# Substitutions in a nanobody against a DUF1871 protein

The target is a DUF1871 domain-containing protein from Bacteroidota, possibly a single domain of it: MNSIIEKINCILALWNPIGVPQEIAMDEYKDYGSELFKYIDNPDLLMNCLEDILINKLELEYDLTNEIHLQDLKDVRDNIIQVCKPK

Its site is mostly helical, and the starting binder is this nanobody: QVQLQESGGGLVQPGGSLRLSCAASGSIRGIVITGWYRQDPGKGRELVALINFYDAANYAGSVKGRFTISRDNAKNTVYLEMSSLKPEDTAVYYCNADALRPNGTLEEFWGQGTQVTVSS

The predicted pose of the binder on its target:
Amino acid sequence: MNSIIEKINCILALWNPIGVPQEIAMDEYKDYGSELFKYIDNPDLLMNCLEDILINKLELEYDLTNEIHLQDLKDVRDNIIQVCKPK
Amino acid sequence: QVQLQESGGGLVQPGGSLRLSCAASGSIRGIVITGWYRQDPGKGRELVALINFYDAANYAGSVKGRFTISRDNAKNTVYLEMSSLKPEDTAVYYCNADALRPNGTLEEFWGQGTQVTVSS
């Protein structure tokens, strides 16, 4: 369980949408993995959770009508789903 | 395109030591988690050790205190230092990694395996 949540946090840190130095990124995104894990079985709710984190918690200018921004977020969602699959 | 190559296996006496290496080649943005599994013939693969992007390591109880996992991010290589080896450690050891490709897609990779044999 903790290992899976740490994997989600790693995906967020490697994605690094704020663009902070990587050593700061390791701590910057560490609080969101457990919340995202709650929605792993529902991609739409997972997507909503990612949107909330990005826009409301990280306060980034993400425009979901922008196809590039939307695809970027879909890729992160799919990576989170993939990393949570059993081996 | 991404390949994992293990090395360092071999025949060793009980109580001996080996160092396994797993080098990742190809284009990757970063490794989320990587580590080692092992397999006896006719059995499933058993987790041995994992290390994540944050350098947090986890070990199977049967190897804790004897094995050490580490990584060298500059070389995209993960190591397993094996000491106090027992006949029970005899297995094919497989490297595994979940890695982010440059296009942002997460993929799972396995090496081909390296044989470790602990026998007198």

Numbering is sequential along each chain, not by an antibody scheme. The site includes the target's nonpolar C10, A13, L14, W15, M26 and V83, charged E6, K7, D75 and K87, and polar N9, Q22, N79 and Q82. All structures and outcomes here are computed predictions, not measurements. Each variant is built from the best design so far, called the parent.

1. The binder changes V to K at position 32 in CDR1 and F to S at position 53 in CDR2. V32 rests against target K7 and C10, and F53 against C10, A13, L14, Q22 and M26. Is predicted binding better or worse than the parent's? Worse, and the variant cannot be placed reliably. Lost nonpolar contact or a positive charge beside target K7 could be responsible.

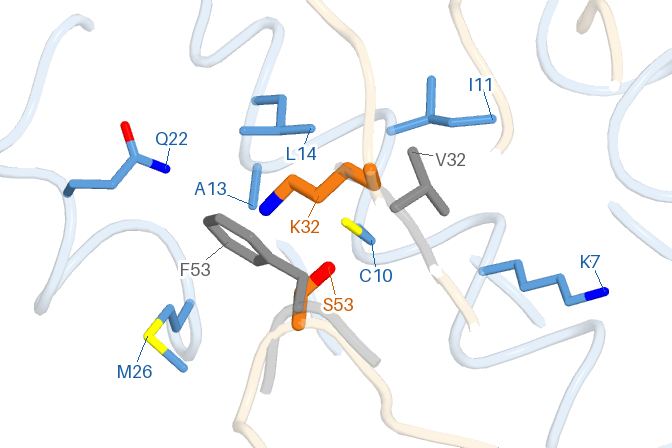
V to K at position 32 and F to S at position 53, overlaid on the parent's pose, with old side chains gray, new ones orange and target residues, including K7, C10 and L14, blue. Dashes in these pictures mark polar contacts in a single prediction; some don't hold up in repeat predictions, and the text doesn't count them.

2. In CDR3, E to Q at position 108 replaces a residue that forms a salt bridge with target K87. Would you agree that this makes a better binder? The prediction disagrees: it binds worse. Its placement is uncertain, but glutamine is close to glutamate in size, so the missing negative charge is the likely cause.

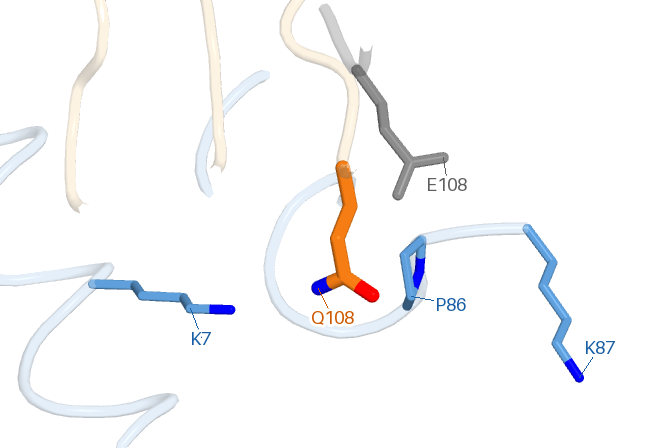
E to Q at position 108, with target K7, P86 and K87.

3. This variant has N to R at position 58 and G to I at position 104. N58 has no consistent target contact, while the G104 backbone hydrogen-bonds to target N79. Is it predicted to hold on as well as before? Yes, and even better, so it becomes the parent. I104 keeps that bond and adds packing against target W15, D72 and D75, while R58 finds no steady partner. Binder Y54 gains contact with target E6, and binder L106 loses target V83. The added packing may explain the gain, though neither substitution is tested alone.

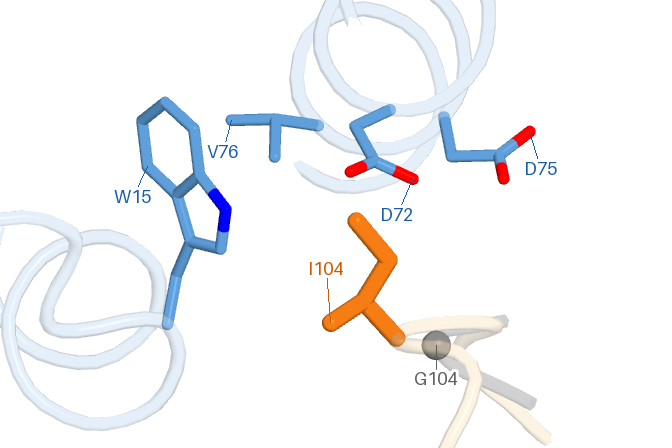
G to I at position 104, with target W15, D72 and D75.

4. Next come L to D at position 100 and I to F at position 104. L100 grazes target I11, L14 and N79, and I104 lies against W15, D72 and D75. Does predicted binding improve or decline? It declines sharply, with no dependable model of the complex. A charge beside nonpolar residues may be costly, or the rigid ring may fit poorly.

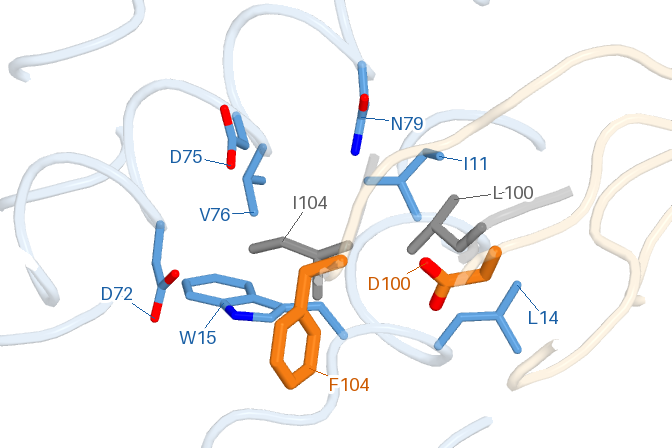
L to D at position 100 and I to F at position 104, overlaid on the parent's pose, with target I11, L14, W15 and D75.

5. The substitutions are R to N at position 29, F to Y at position 53 and A to I at position 56. R29 hydrogen-bonds to the backbone of target L14 and W15, F53 covers the patch around C10, and A56 brushes E6. Is it fair to call this a better binder? No, it is predicted to bind far worse. The variant has no trustworthy placement, so contacts cannot show which substitution is responsible.

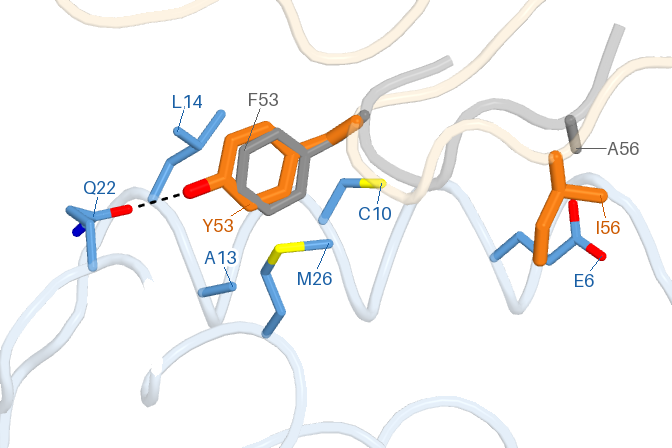
F to Y at position 53 and A to I at position 56, with target E6, C10, L14 and M26.

6. The binder takes I to E at position 33, where isoleucine only skims target K7. Is it expected to keep its grip? Yes, it tightens, and the substitution is carried forward. E33 forms a salt bridge with K7, probably turning a marginal contact into a useful attraction. The gain comes even though binder R58 now sits near that same positive lysine.

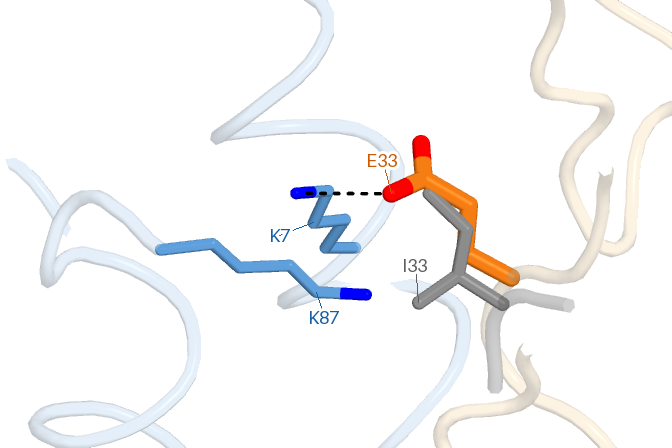
I to E at position 33, with target K7 and K87.

7. Here A to Q at position 56 accompanies D to Y at position 98. A56 lightly touches target E6, and D98 forms a salt bridge with target K87. Is modelled binding stronger or weaker? Much weaker. Q56 still hardly reaches E6, while Y98 leans on K87 without pairing charges. Losing an acid near the target's lysines seems the likelier cause.

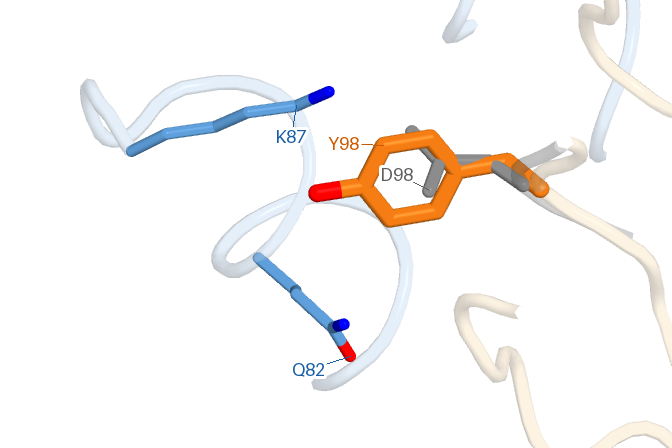
D to Y at position 98, with target Q82 and K87.

8. The single substitution is R to G at position 29, where arginine lies against target L14 and W15 and hydrogen-bonds to their backbone. Would you agree that the variant binds better? The prediction says it binds far worse. G29 scarcely reaches L14. Among other shifts, binder I104 loses target W15 and D75, and binder F53 loses Q22. A large side chain here appears to supply contact and support neighbouring packing.

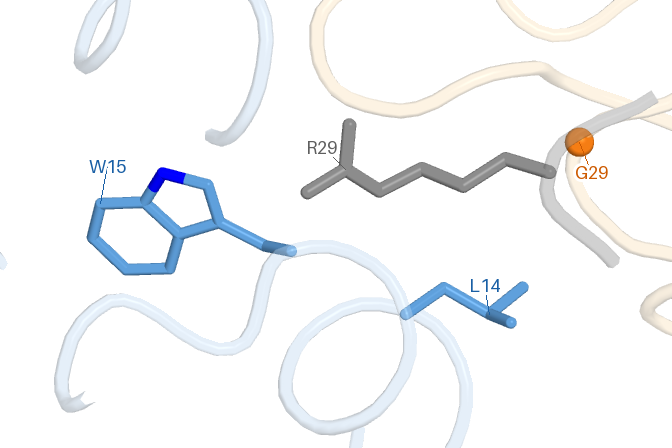
R to G at position 29, with target L14 and W15.

9. This variant pairs I to G at position 104 with T to I at position 105. I104 contacts target W15, D72 and D75, while T105 just reaches N79. Is it predicted to hold on as well as the parent? Yes, better still, and both substitutions stay. G104 retains the backbone bond to N79, I105 meets D75, and binder L106 regains target V83, although binder F53 loses Q22. The loop may accommodate an isoleucine more comfortably one position along.

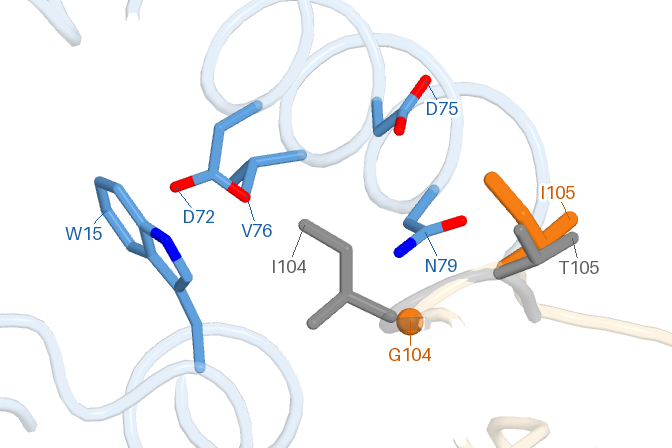
I to G at position 104 and T to I at position 105, with target W15, D75 and N79.

10. The binder changes R to Y at position 29 and A to K at position 56. R29 bonds to the backbone of target L14 and W15, and A56 grazes E6. Is predicted binding better or worse? Neither; it looks about equal, so the parent stays. Y29 rests on L14 and bonds to its backbone, and K56 forms a salt bridge with E6. Binder R58 also meets target S3, and binder D98 pairs with K7. Tyrosine may stand in for arginine, or gains and losses may cancel.

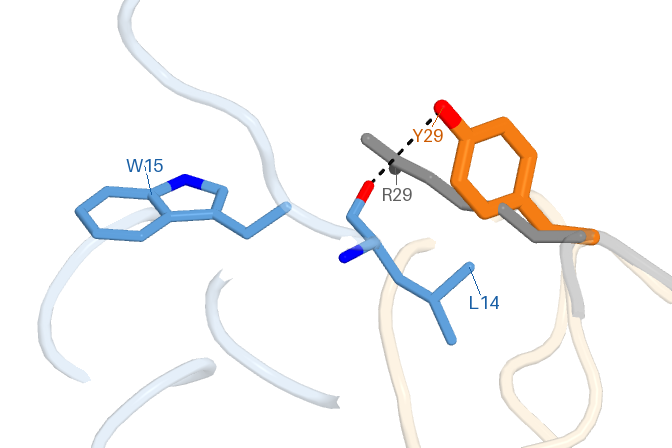
R to Y at position 29, with target L14 and W15.

11. Now F to Y at position 53 is made alone, changing the ring that covers target C10, L14 and M26. Can this be called a better binder? No, it is predicted to be about equal and is not kept. Y53 preserves the packing and adds a hydrogen bond to target Q22, which may only repay the hydroxyl's lost bonds to water. This suggests that variant 5 suffers from its other substitutions.

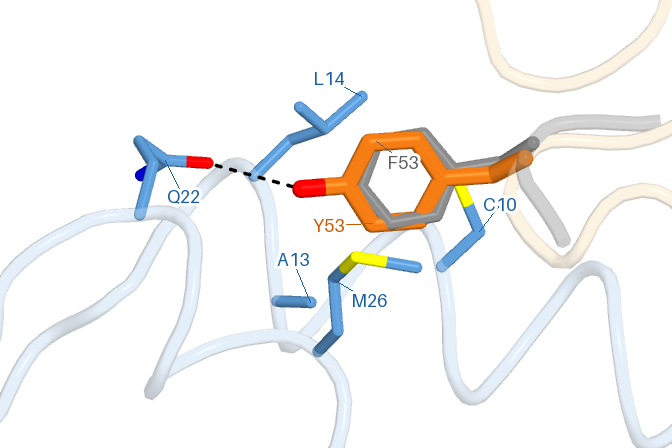
F to Y at position 53, with target C10, L14, Q22 and M26.

12. The substitution D to S at position 55 alters a CDR2 residue with no lasting target contact. Is the binder expected to hold on as before? Yes, about as well, and the parent is retained. S55 has no steady partner either, so the charge here probably matters little.

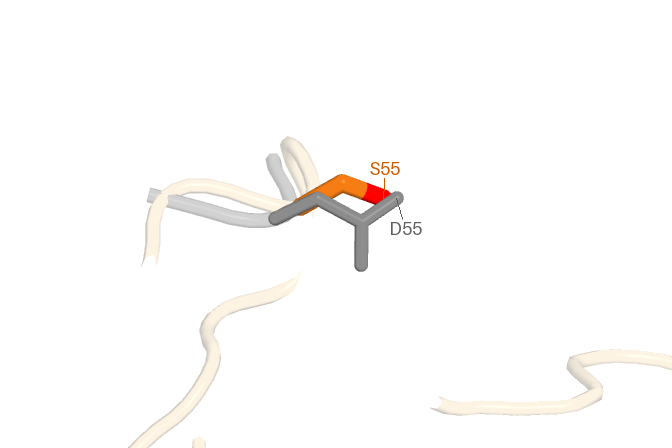
D to S at position 55, with no target residue near enough to draw.

13. Next are N to G at position 52 and Y to F at position 54. N52 hydrogen-bonds to target E6, while Y54 lies against E6, N9, C10 and M26 and bonds to the M26 backbone. Does computed binding rise or fall? It falls. Both hydrogen bonds vanish, and F54 touches only E6 and M26. These losses probably outweigh any relief as binder R58 moves away from target K7, but their shares cannot be separated.

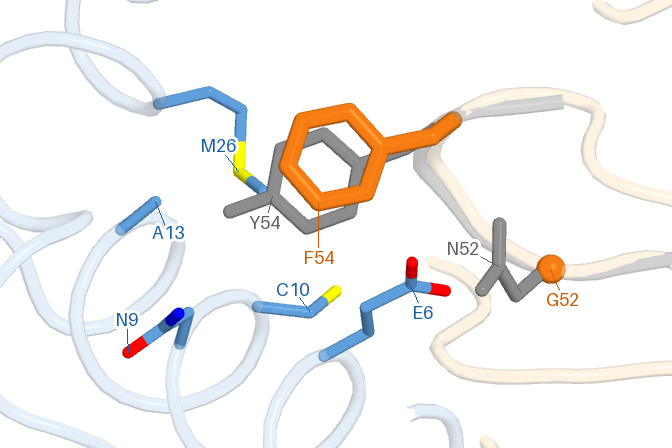
N to G at position 52 and Y to F at position 54, with target E6, N9, C10 and M26.

14. This variant combines F to Y at position 53, D to E at position 98 and P to S at position 102. F53 covers target C10, L14 and M26, D98 pairs with K87, and P102 has no regular contact. Would you agree that it binds better? The prediction agrees, and it becomes the parent. Y53 adds contact with A13 and a hydrogen bond to Q22, E98 pairs with K7 in place of K87, and S102 remains unengaged. Binder R29 loses its bonds to the target backbone, so these seem dispensable. Since Y53 alone changes little, the gain probably involves the longer acid, the replaced proline or the combination.

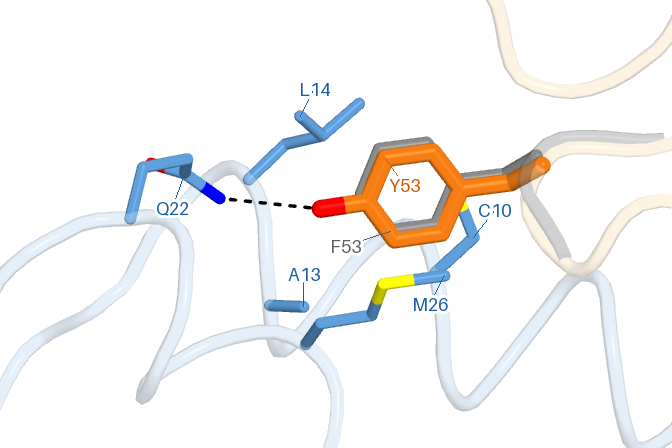
F to Y at position 53, with target C10, A13, L14, Q22 and M26.

15. The binder takes V to Y at position 32 and Y to Q at position 54. V32 sits against target K7 and C10, and Y54 spans E6, N9, C10 and M26. Is its predicted hold as good as before? No, it is far weaker, and no reliable arrangement emerges. Tyrosine may crowd the valine's space, or glutamine may fail to replace the ring's broad contact.

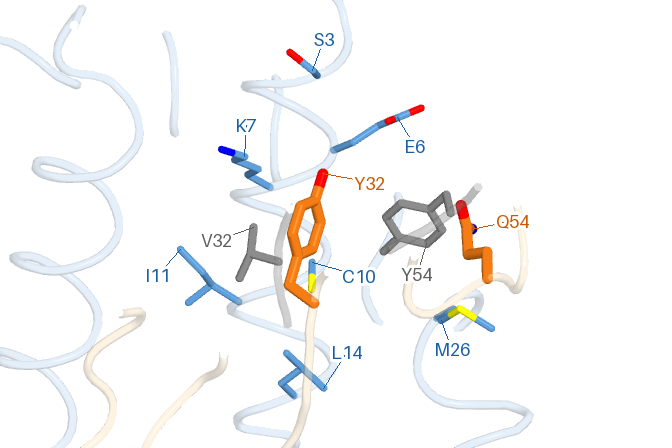
V to Y at position 32 and Y to Q at position 54, with target E6, K7, C10 and M26.

16. With Y to L at position 53, the binder replaces a ring that contacts target C10, A13, L14 and M26 and bonds to Q22. Is predicted binding better or worse? Neither; it is about the same, and the parent stays. L53 keeps only C10, L14 and M26, and binder Y54 loses target E6. Covering those three nonpolar residues seems to matter more than having a ring.

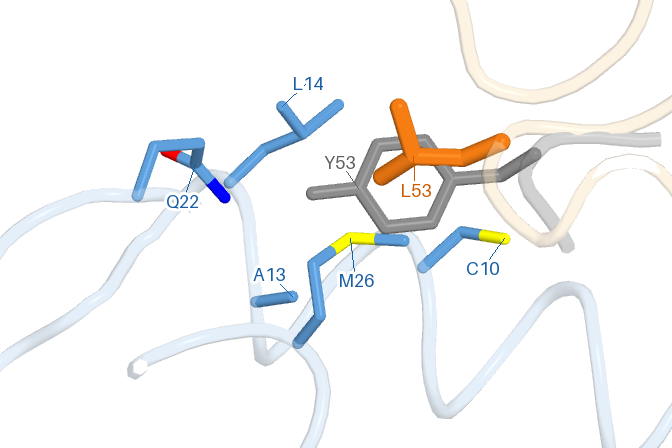
Y to L at position 53, with target C10, L14, Q22 and M26.

The best design is variant 14, which has a confidently modelled interface and is predicted to bind far better than the start. It carries the new residues E33, Y53, R58, E98, S102 and I105: QVQLQESGGGLVQPGGSLRLSCAASGSIRGIVETGWYRQDPGKGRELVALINYYDAARYAGSVKGRFTISRDNAKNTVYLEMSSLKPEDTAVYYCNAEALRSNGILEEFWGQGTQVTVSS

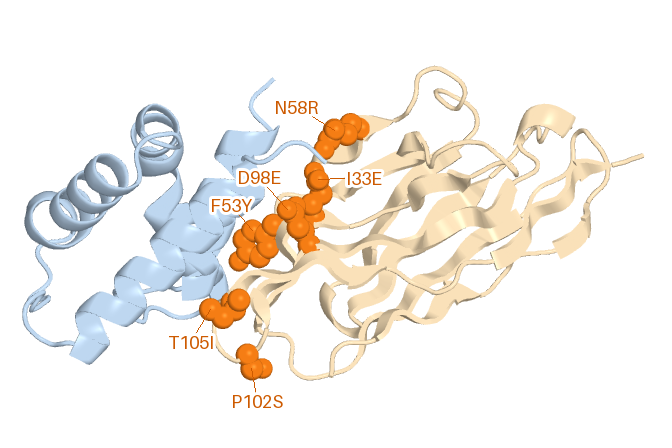
The final complex, with the target pale blue, the binder pale orange and side chains that differ from the start as orange spheres.

The predictions favor a binder that covers target C10, L14 and M26 with nonpolar surface. Binder position 53 accepts F, Y or L, supported by compact V32, nonpolar L100 and a large residue at 29 against target L14. Binder Y54 supplies both a ring and a hydrogen bond, and N52 bonds to target E6.

They also favor acids at binder positions 33, 98 and 108, facing target K7 and K87. In CDR3, the backbones of G104 and L106 bond to target N79, while the nonpolar side chains of I105 and L106 lie along that helix.

The clearest things to avoid, each predicted to weaken binding on its own, are removing the side chain at 29 and neutralizing 108. Evidence from combined substitutions also argues against large residues at 32, serine at 53, replacing N52 or Y54, losing the acid at 98 and placing one at 100.